# Mutating an antibody Fv against an HTH arsR-type protein

The target was an HTH arsR-type domain-containing protein from unclassified Candidatus Saccharibacteria.

Target sequence (residues cited without a prefix): MGEIQDIFYSLSDNSRLQIVQLLEQYENISVGELADALSLSSAAISQHMRMLEYAGVVRKERHGQRTCYQLQTQNPFIQDVLAIIHNSQIIYG

Starting Fv (heavy chain H: and light chain L:, each numbered sequentially): VH: EVQLQQSGAELVRPGALVKLSCKASGFTFTNYTVHWVKQRPEQGLEWIGWILPSINATIYDPRFRGKASITADTSSNTAYLQLSSLTSEDAAVYYCATVRRYLGGRDDYWGQGTTLTVSA VL: DIQMTQSPSSLFASLGGKVTITCKASQDIYKYLAWFQHKPGKGPRLLIHYASRLQPGIPSRFSGSGSGRDYSFSISNLEPEDIATYYCLQDSAGWTFGGGTKLEIK

Computed backbone of the complex, before any changes:
Amino acid sequence: MGEIQDIFYSLSDNSRLQIVQLLEQYENISVGELADALSLSSAAISQHMRMLEYAGVVRKERHGQRTCYQLQTQNPFIQDVLAIIHNSQIIYG
Amino acid sequence: EVQLQQSGAELVRPGALVKLSCKASGFTFTNYTVHWVKQRPEQGLEWIGWILPSINATIYDPRFRGKASITADTSSNTAYLQLSSLTSEDAAVYYCATVRRYLGGRDDYWGQGTTLTVSA
Amino acid sequence: DIQMTQSPSSLFASLGGKVTITCKASQDIYKYLAWFQHKPGKGPRLLIHYASRLQPGIPSRFSGSGSGRDYSFSISNLEPEDIATYYCLQDSAGWTFGGGTKLEIK
């Protein structure tokens, strides 16, 4: 039993928190666009996305030749995590 | 009252640099994407790019790389569009827009536009 | 690079009538299509996003539909305040606007 622990572990990284914030605001963002936006290699983005996917935070979706990811917002816990991230940005930002 | 207030009209020389501003009032734009859009009568609306201020992430349309630079200052709730090496093709009305997505929904706020004129 | 072809470029219509505007994308945009109203001297106003989702406060006489590459937007029971230029926007990969449709009412 580690589903919640897996989610928190997958989000215990600055780049993965930034990815989640981008996914929330830019639906249908691709690995290439994430790499550009965060100034990371496509390989680094892909590794981050595999970790988030394994934890059930995102799911992969193919749009032609584009590999895209979407947040698993049908999971109420993921919605609560997004709210925490959003509120932390309002408070500290 | 929620609004985006853009800076006033600009008249600049070819080859110069200009910095346009877009200030949010009545809301905090930190978690909004801020887009810039160029409008010329014959070209319609052209997307320049966006910034997500909370993480300082930017994406540009390839046609505007090297021409445009988008920045934001979260402490003053203001976003900026810098245009370099100005030519007559840069003369346009420039809009800023803040977009925030919710589960199943979307908020857009648009500025009034800033007219940029380029003349010798 | 996604291209958007919007038709027609202009329309004349009567009060109380109905108009339909179409946009065709150069590739599948997976319903990431929005419709905007733009009046002179003001910024664009979002009417519909994700092809068919009406924004809060927008009258139900505005509607949108479509999927894949083909999308349409309709205004029924036309009113004088509907005089404007209308744009589609794809936001599947960057933003691309259609060429616009100028609506005039007689």

All structures and binding outcomes here were predicted by computer, and none was measured in an experiment.

Round 1. H:F29D replaced a CDR-H1 phenylalanine that had no stable contact with the target. In this variant, predicted recognition of the target was better, and it became the baseline. The aspartate lay against I90, and H:N31 gained a hydrogen bond to E24 and packing on Q25, while the bonds from H:S54 to Q21 and H:R100 to H86 disappeared. Aspartate is no natural partner for isoleucine, so the benefit may have come from a shift in the loop.

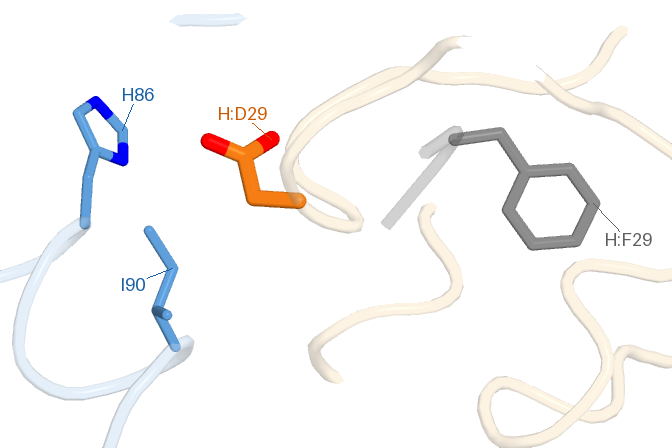
H:F29D near target H86 and I90, with the old binder laid onto the new pose, the old side chain gray, the new one orange and target residues blue. These views use one predicted model apiece and draw its polar contacts as dashes; some don't hold up in repeat predictions, and the text doesn't count them.

Round 2. H:R101N altered a CDR-H3 arginine that formed a salt bridge with E27, packed against it and Q25, and hydrogen-bonded to Q25 through its backbone. Grafting it onto the baseline greatly loosened the predicted grip, and it was dropped. No reliable bound structure emerged. This baseline may have depended on the charge pair, which neutral asparagine cannot form.

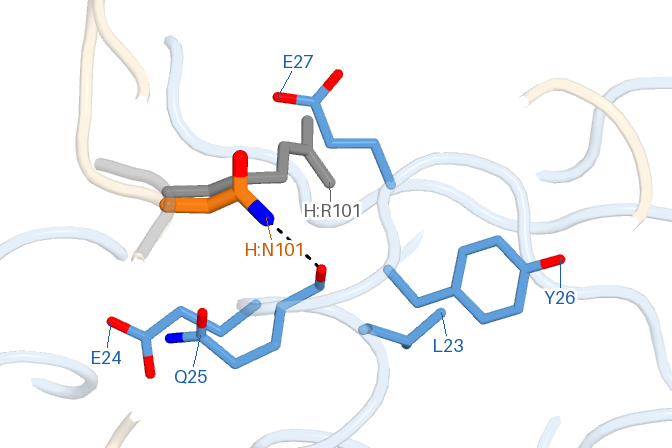
H:R101N beside target residues L23 through E27.

Round 3. H:Y32D, H:I59K, L:Y30K and L:G94D were made together. H:Y32 had grazed Q25, H:I59 had packed against E33 and A37, L:Y30 had rested on H63 and bonded to the G64 backbone, and the L:G94 backbone had bonded to Y26. The takeaway was that predicted binding deteriorated sharply. The complex could not be modelled reliably, and the set was discarded. Adding so much charge at packing positions was plausibly costly, but no single mutation could be blamed.

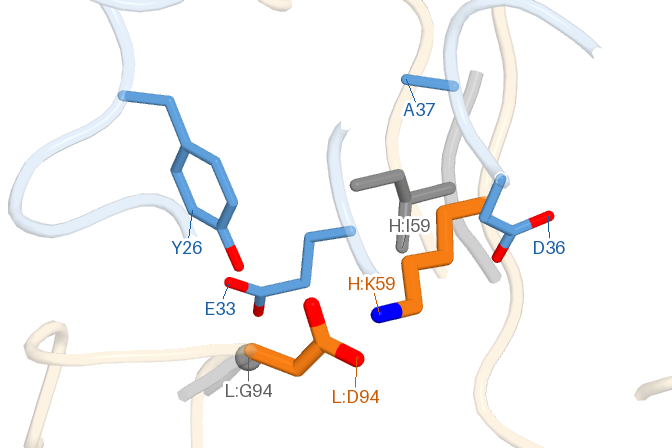
H:I59K and L:G94D near target Y26, E33, D36 and A37, with the variant laid onto the earlier design's pose.

Round 4. H:L103V shortened a CDR-H3 leucine that lightly brushed T73 and Q79. Predicted recognition was intact, and the baseline stayed as it was. Valine packed against the same residues, suggesting that either aliphatic side chain suited this spot.

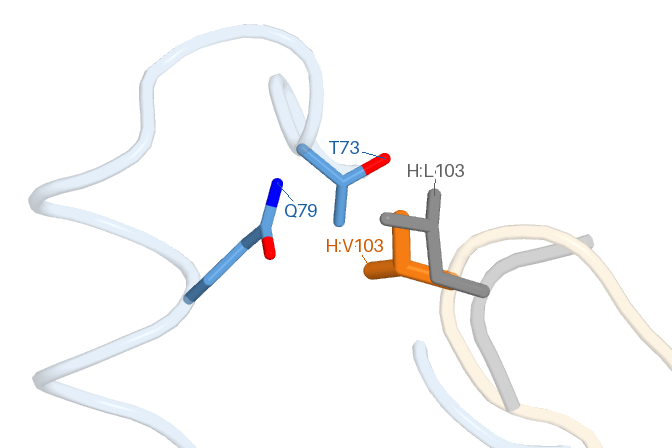
H:L103V with target T73 and Q79.

Round 5. H:L52Y and H:T58I in CDR-H2 were combined with H:V99R in CDR-H3. H:L52 had packed against Q21 and L22, while H:T58 had only skimmed D36 and A37, and H:V99 had skimmed Q25. Grafting on the trio improved the predicted grip and gave a new baseline. The tyrosine extended its packing to Q25, which H:N31 no longer packed against, and the other new residues stayed marginal. In CDR-H1, H:T28 and H:T30 formed backbone-to-backbone hydrogen bonds with I91 and Q89 respectively, and H:D29 packed on Q89. The broader ring and this backbone pairing may both have helped, although no mutation was isolated.

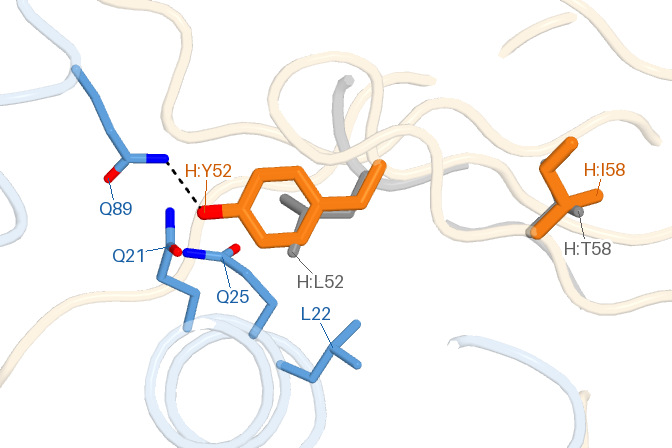
H:L52Y and H:T58I with target Q21, L22, Q25 and Q89.

Round 6. H:R101N was tried on the updated baseline, where the arginine still contacted Q25 and paired with E27. This time, predicted binding held steady, and the mutation was not adopted. Asparagine lost the salt bridge, but kept the Q25 contacts and added a hydrogen bond to that residue's backbone. The contrast with round 2 suggested that the newer contacts had made the charge pair dispensable.

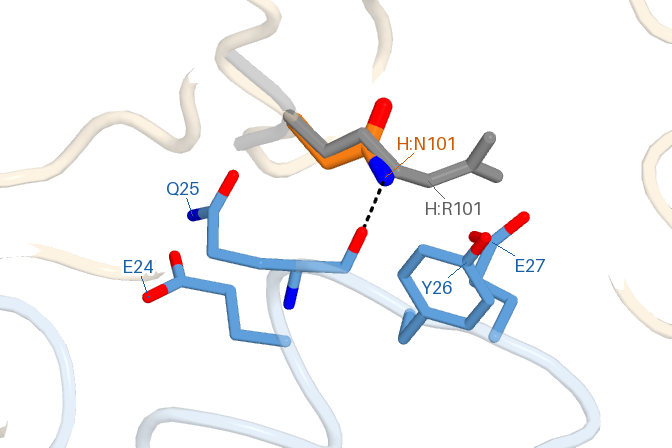
H:R101N beside target residues E24 through E27.

Round 7. H:T30E, H:I55V, H:R101P and L:Y30R came as a set. H:T30 had bonded to Q89 and packed on I91, H:I55 had packed against Q18 and L22, H:R101 had held Q25 and E27, and L:Y30 had contacted H63 and G64. Predicted recognition was far poorer, so the baseline stood. There was no trustworthy pose to inspect. Proline lacks a backbone NH and could have disrupted the bond to Q25, but the other mutations were also suspects.

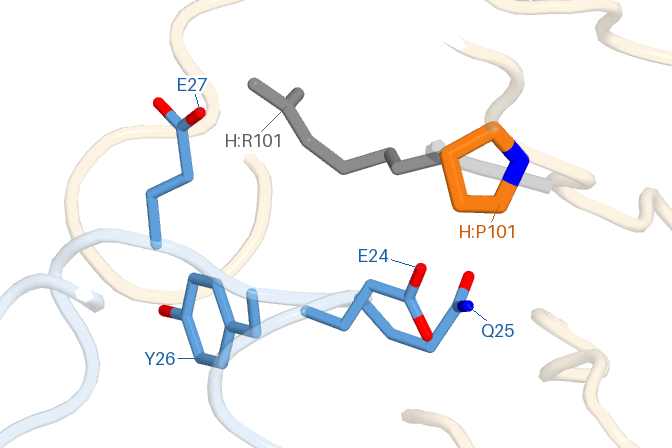
H:R101P near target E24 through E27, with the variant laid onto the earlier design's pose.

Round 8. H:R101Y put an aromatic ring in place of the arginine that touched Q25 and E27. The graft loosened the predicted grip severely and was rejected. Tyrosine kept the local packing and the backbone bond to Q25, and hydrogen-bonded to E27, but H:T28, H:D29 and H:T30 lost contacts with Q89 and I91. Since asparagine had been tolerated on this baseline, the ring's bulk seemed a likelier cause than the missing charge.

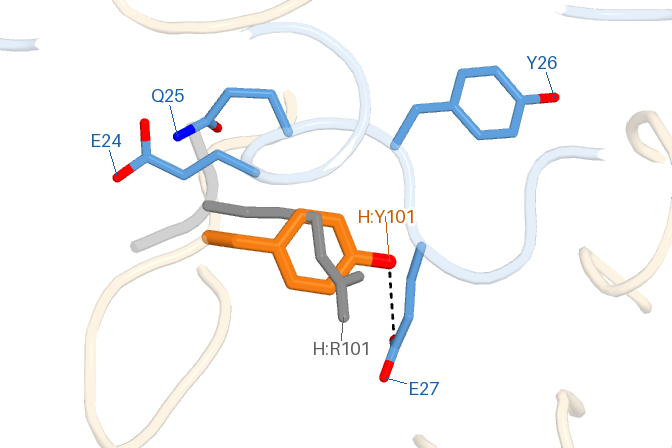
H:R101Y beside target residues E24 through E27.

Round 9. H:T30Q, H:W50H and H:R101L changed a residue in each heavy-chain CDR. H:T30 had engaged Q89 and I91, H:W50 had packed against L22 and Y26, and H:R101 had engaged Q25 and E27. The upshot was a steep fall in predicted binding, and none was kept. The glutamine had no stable contact, the histidine bonded to Y26 but left L22, and the leucine packed along Q25, Y26 and E27 without a salt bridge. H:T28, H:D29 and H:N31 also lost contacts. Weaker CDR-H1 anchoring and reduced cover over L22 may both have contributed.

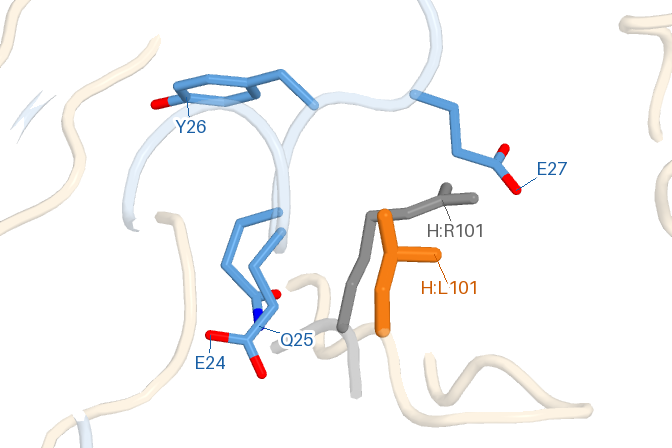
H:R101L beside target residues E24 through E27.

Round 10. L:D91E lengthened a CDR-L3 aspartate that just reached N28. Predicted recognition was essentially the same, and the baseline was retained. The glutamate made no lasting contact, consistent with a conservative change at the margin of the interface.

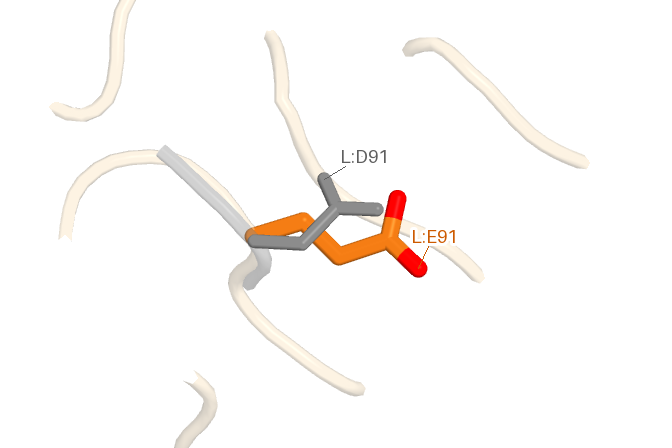
L:D91E, with no target residue close enough to be drawn.

Round 11. H:Y52K, H:I55T and L:G94Y were introduced together. H:Y52 had covered Q21, L22 and Q25, H:I55 had packed against Q18 and L22, and L:G94 had grazed E33. Grafting them on weakened the predicted grip drastically, and they were set aside. No dependable pose was found. The more polar CDR-H2 residues may have suited the hydrophobic L22 poorly, or tyrosine may have crowded the glycine's site.

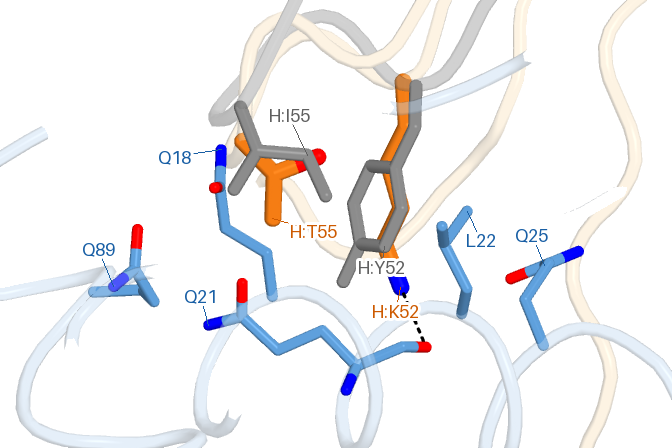
H:Y52K and H:I55T with target Q18, Q21, L22, Q25 and Q89.

Round 12. L:Y30G removed the CDR-L1 side chain that rested on H63 and bonded to the G64 backbone. The verdict was that predicted binding deteriorated greatly, so the tyrosine stayed. Glycine had no stable contact, and the distant CDR-H1 also lost contacts with Q89 and I91. The ring therefore seemed to help steady the whole pose.

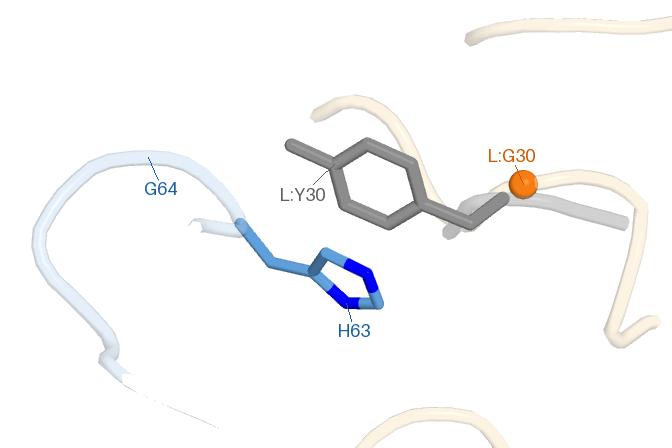
L:Y30G with target H63 and G64.

Round 13. H:V34I, H:R101N, H:G105D and L:D91E were combined. H:V34 and H:G105 had no stable contacts, H:R101 had held Q25 and E27, and L:D91 had brushed N28. Predicted recognition was better, and all four entered the baseline. The asparagine kept its backbone bond and packing with Q25 and hydrogen-bonded to E27 and the E24 backbone, while neighboring H:Y102 gained packing on L82 and H86. H:I34 and H:D105 stayed off the target, and L:E91 only grazed Y26 and N28. Neither H:R101N nor L:D91E had helped alone, so the gain may have reflected the combination reshaping CDR-H3.

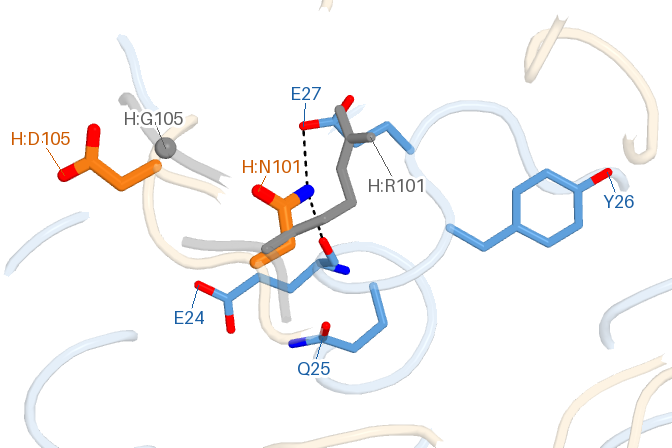
H:R101N and H:G105D with target residues E24 through E27.

Round 14. H:N31G, H:S54M, H:R100E and H:Y102L were applied together. H:N31 had bonded to H86 and packed on it and Q89, H:S54 had bonded to Q89, H:R100 had skimmed Q25, and H:Y102 had packed against L82, A83 and H86. The graft left the predicted grip much looser and was abandoned. Without a credible pose the cause was uncertain, but stripping several partners from the target's C-terminal helix was a plausible explanation.

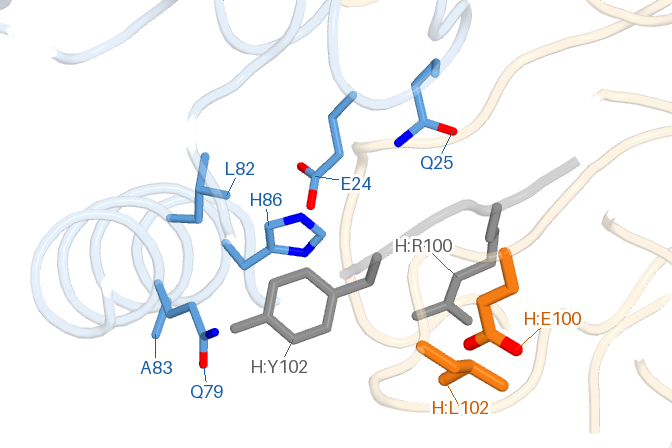
H:Y102L and H:R100E near target E24, Q25, Q79, L82, A83 and H86, with the variant laid onto the earlier design's pose.

Round 15. H:R100Q neutralized a CDR-H3 arginine that had only a glancing contact with Q25. The takeaway was that predicted binding held steady, and the baseline was unchanged. Glutamine touched Q25 just as lightly, so the positive charge appeared unnecessary.

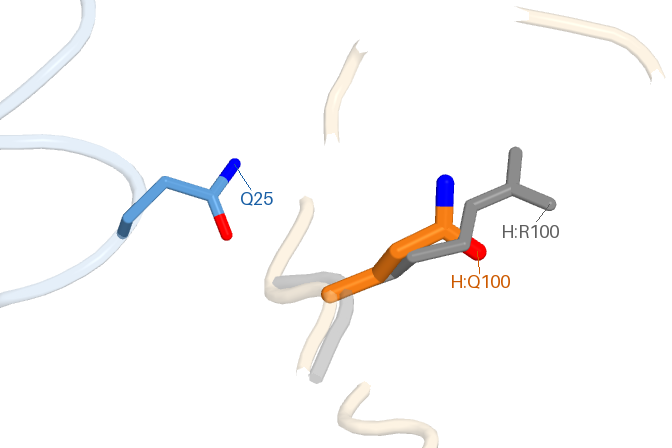
H:R100Q with target Q25.

Round 16. H:R100Q was joined by H:L103F and L:A51G. H:R100 had grazed Q25, H:L103 had packed against T73 and Q79, and L:A51 in CDR-L2 had no stable contact. Predicted recognition was poorer, and the set was dropped. The glutamine stayed marginal and the glycine stayed off the target. The phenylalanine kept T73 but traded Q79 for L82 and A83, while H:Y102 lost L82, H:S54 lost its bond to Q89, and L:W95 lost Y26. With H:R100Q harmless alone, crowding by the ring was a reasonable guess, though L:A51G could not be excluded.

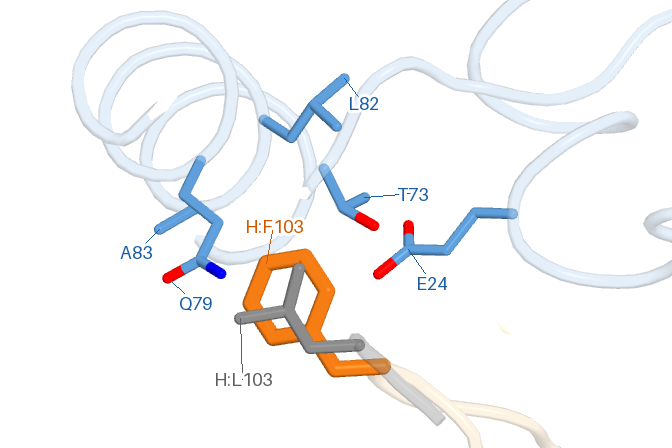
H:L103F with target E24, T73, Q79, L82 and A83.

Round 17. H:S54R enlarged the CDR-H2 serine that hydrogen-bonded to Q89. Grafting it onto the baseline loosened the predicted grip, and it was not kept. Arginine bonded to Q21 and the backbones of I85 and S88, but H:T28 and H:T30 lost their backbone pairing with I91 and Q89, and H:T30 stopped packing on I91. The long side chain probably won its own bonds at the expense of CDR-H1.

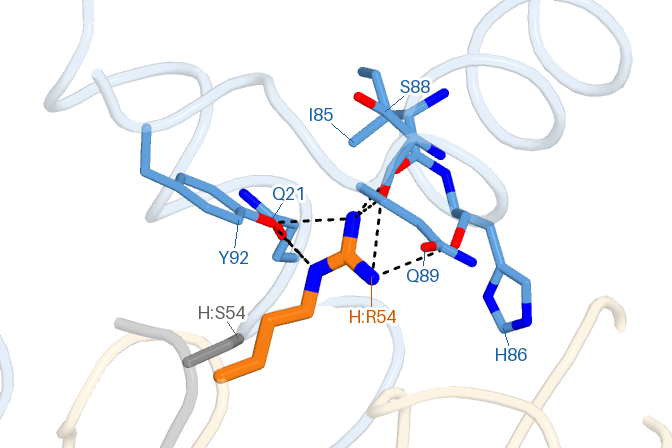
H:S54R with target Q21, I85, H86, S88, Q89 and Y92.

The best design overall was the round 13 baseline, carrying H:F29D, H:V34I, H:L52Y, H:T58I, H:V99R, H:R101N, H:G105D and L:D91E. It was predicted to bind far better than the starting Fv, with a confidently modelled interface.

Final sequence: VH: EVQLQQSGAELVRPGALVKLSCKASGFTDTNYTIHWVKQRPEQGLEWIGWIYPSINAIIYDPRFRGKASITADTSSNTAYLQLSSLTSEDAAVYYCATRRNYLGDRDDYWGQGTTLTVSA VL: DIQMTQSPSSLFASLGGKVTITCKASQDIYKYLAWFQHKPGKGPRLLIHYASRLQPGIPSRFSGSGSGRDYSFSISNLEPEDIATYYCLQESAGWTFGGGTKLEIK

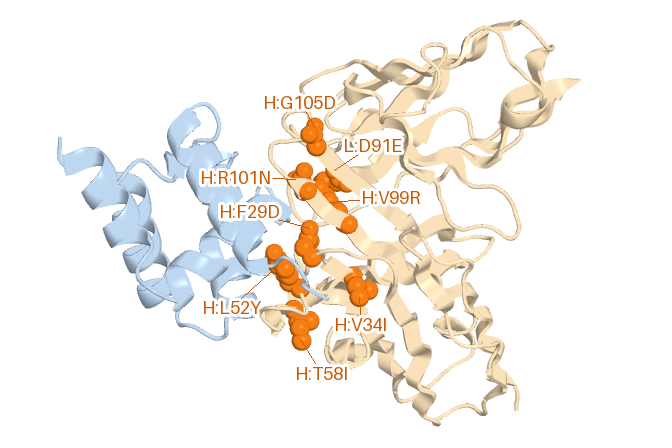
The final complex, with the target pale blue, the binder pale orange and the side chains that differ from the start shown as orange spheres.

For this target, the predictions favored backbone pairing of H:T28 and H:T30 with I91 and Q89, supported by small polar side chains at H:N31 and H:S54 bonding to H86 and Q89. They favored aromatic and aliphatic cover from H:W50, H:Y52, H:I55 and H:I59 over the surface spanning Q18 to Y26 and A37, beside a salt bridge from framework H:R65 to D36. In CDR-H3, the preferred arrangement was a hydrogen-bonding H:N101 against E24, Q25 and E27, an aromatic H:Y102 on L82, A83 and H86, and a modest aliphatic residue such as H:L103 on T73 and Q79. The light chain supplied the ring of L:Y30 on H63, with L:Y32 and L:S92 holding N28 and L:W95 on Y26.

The predictions disfavored tyrosine in place of H:R101, arginine in place of H:S54, removal of the L:Y30 ring, and sets that put charge into packing positions. Above all, they favored keeping CDR-H1 paired with the target's C-terminal backbone, since new local contacts did not make up for its loss.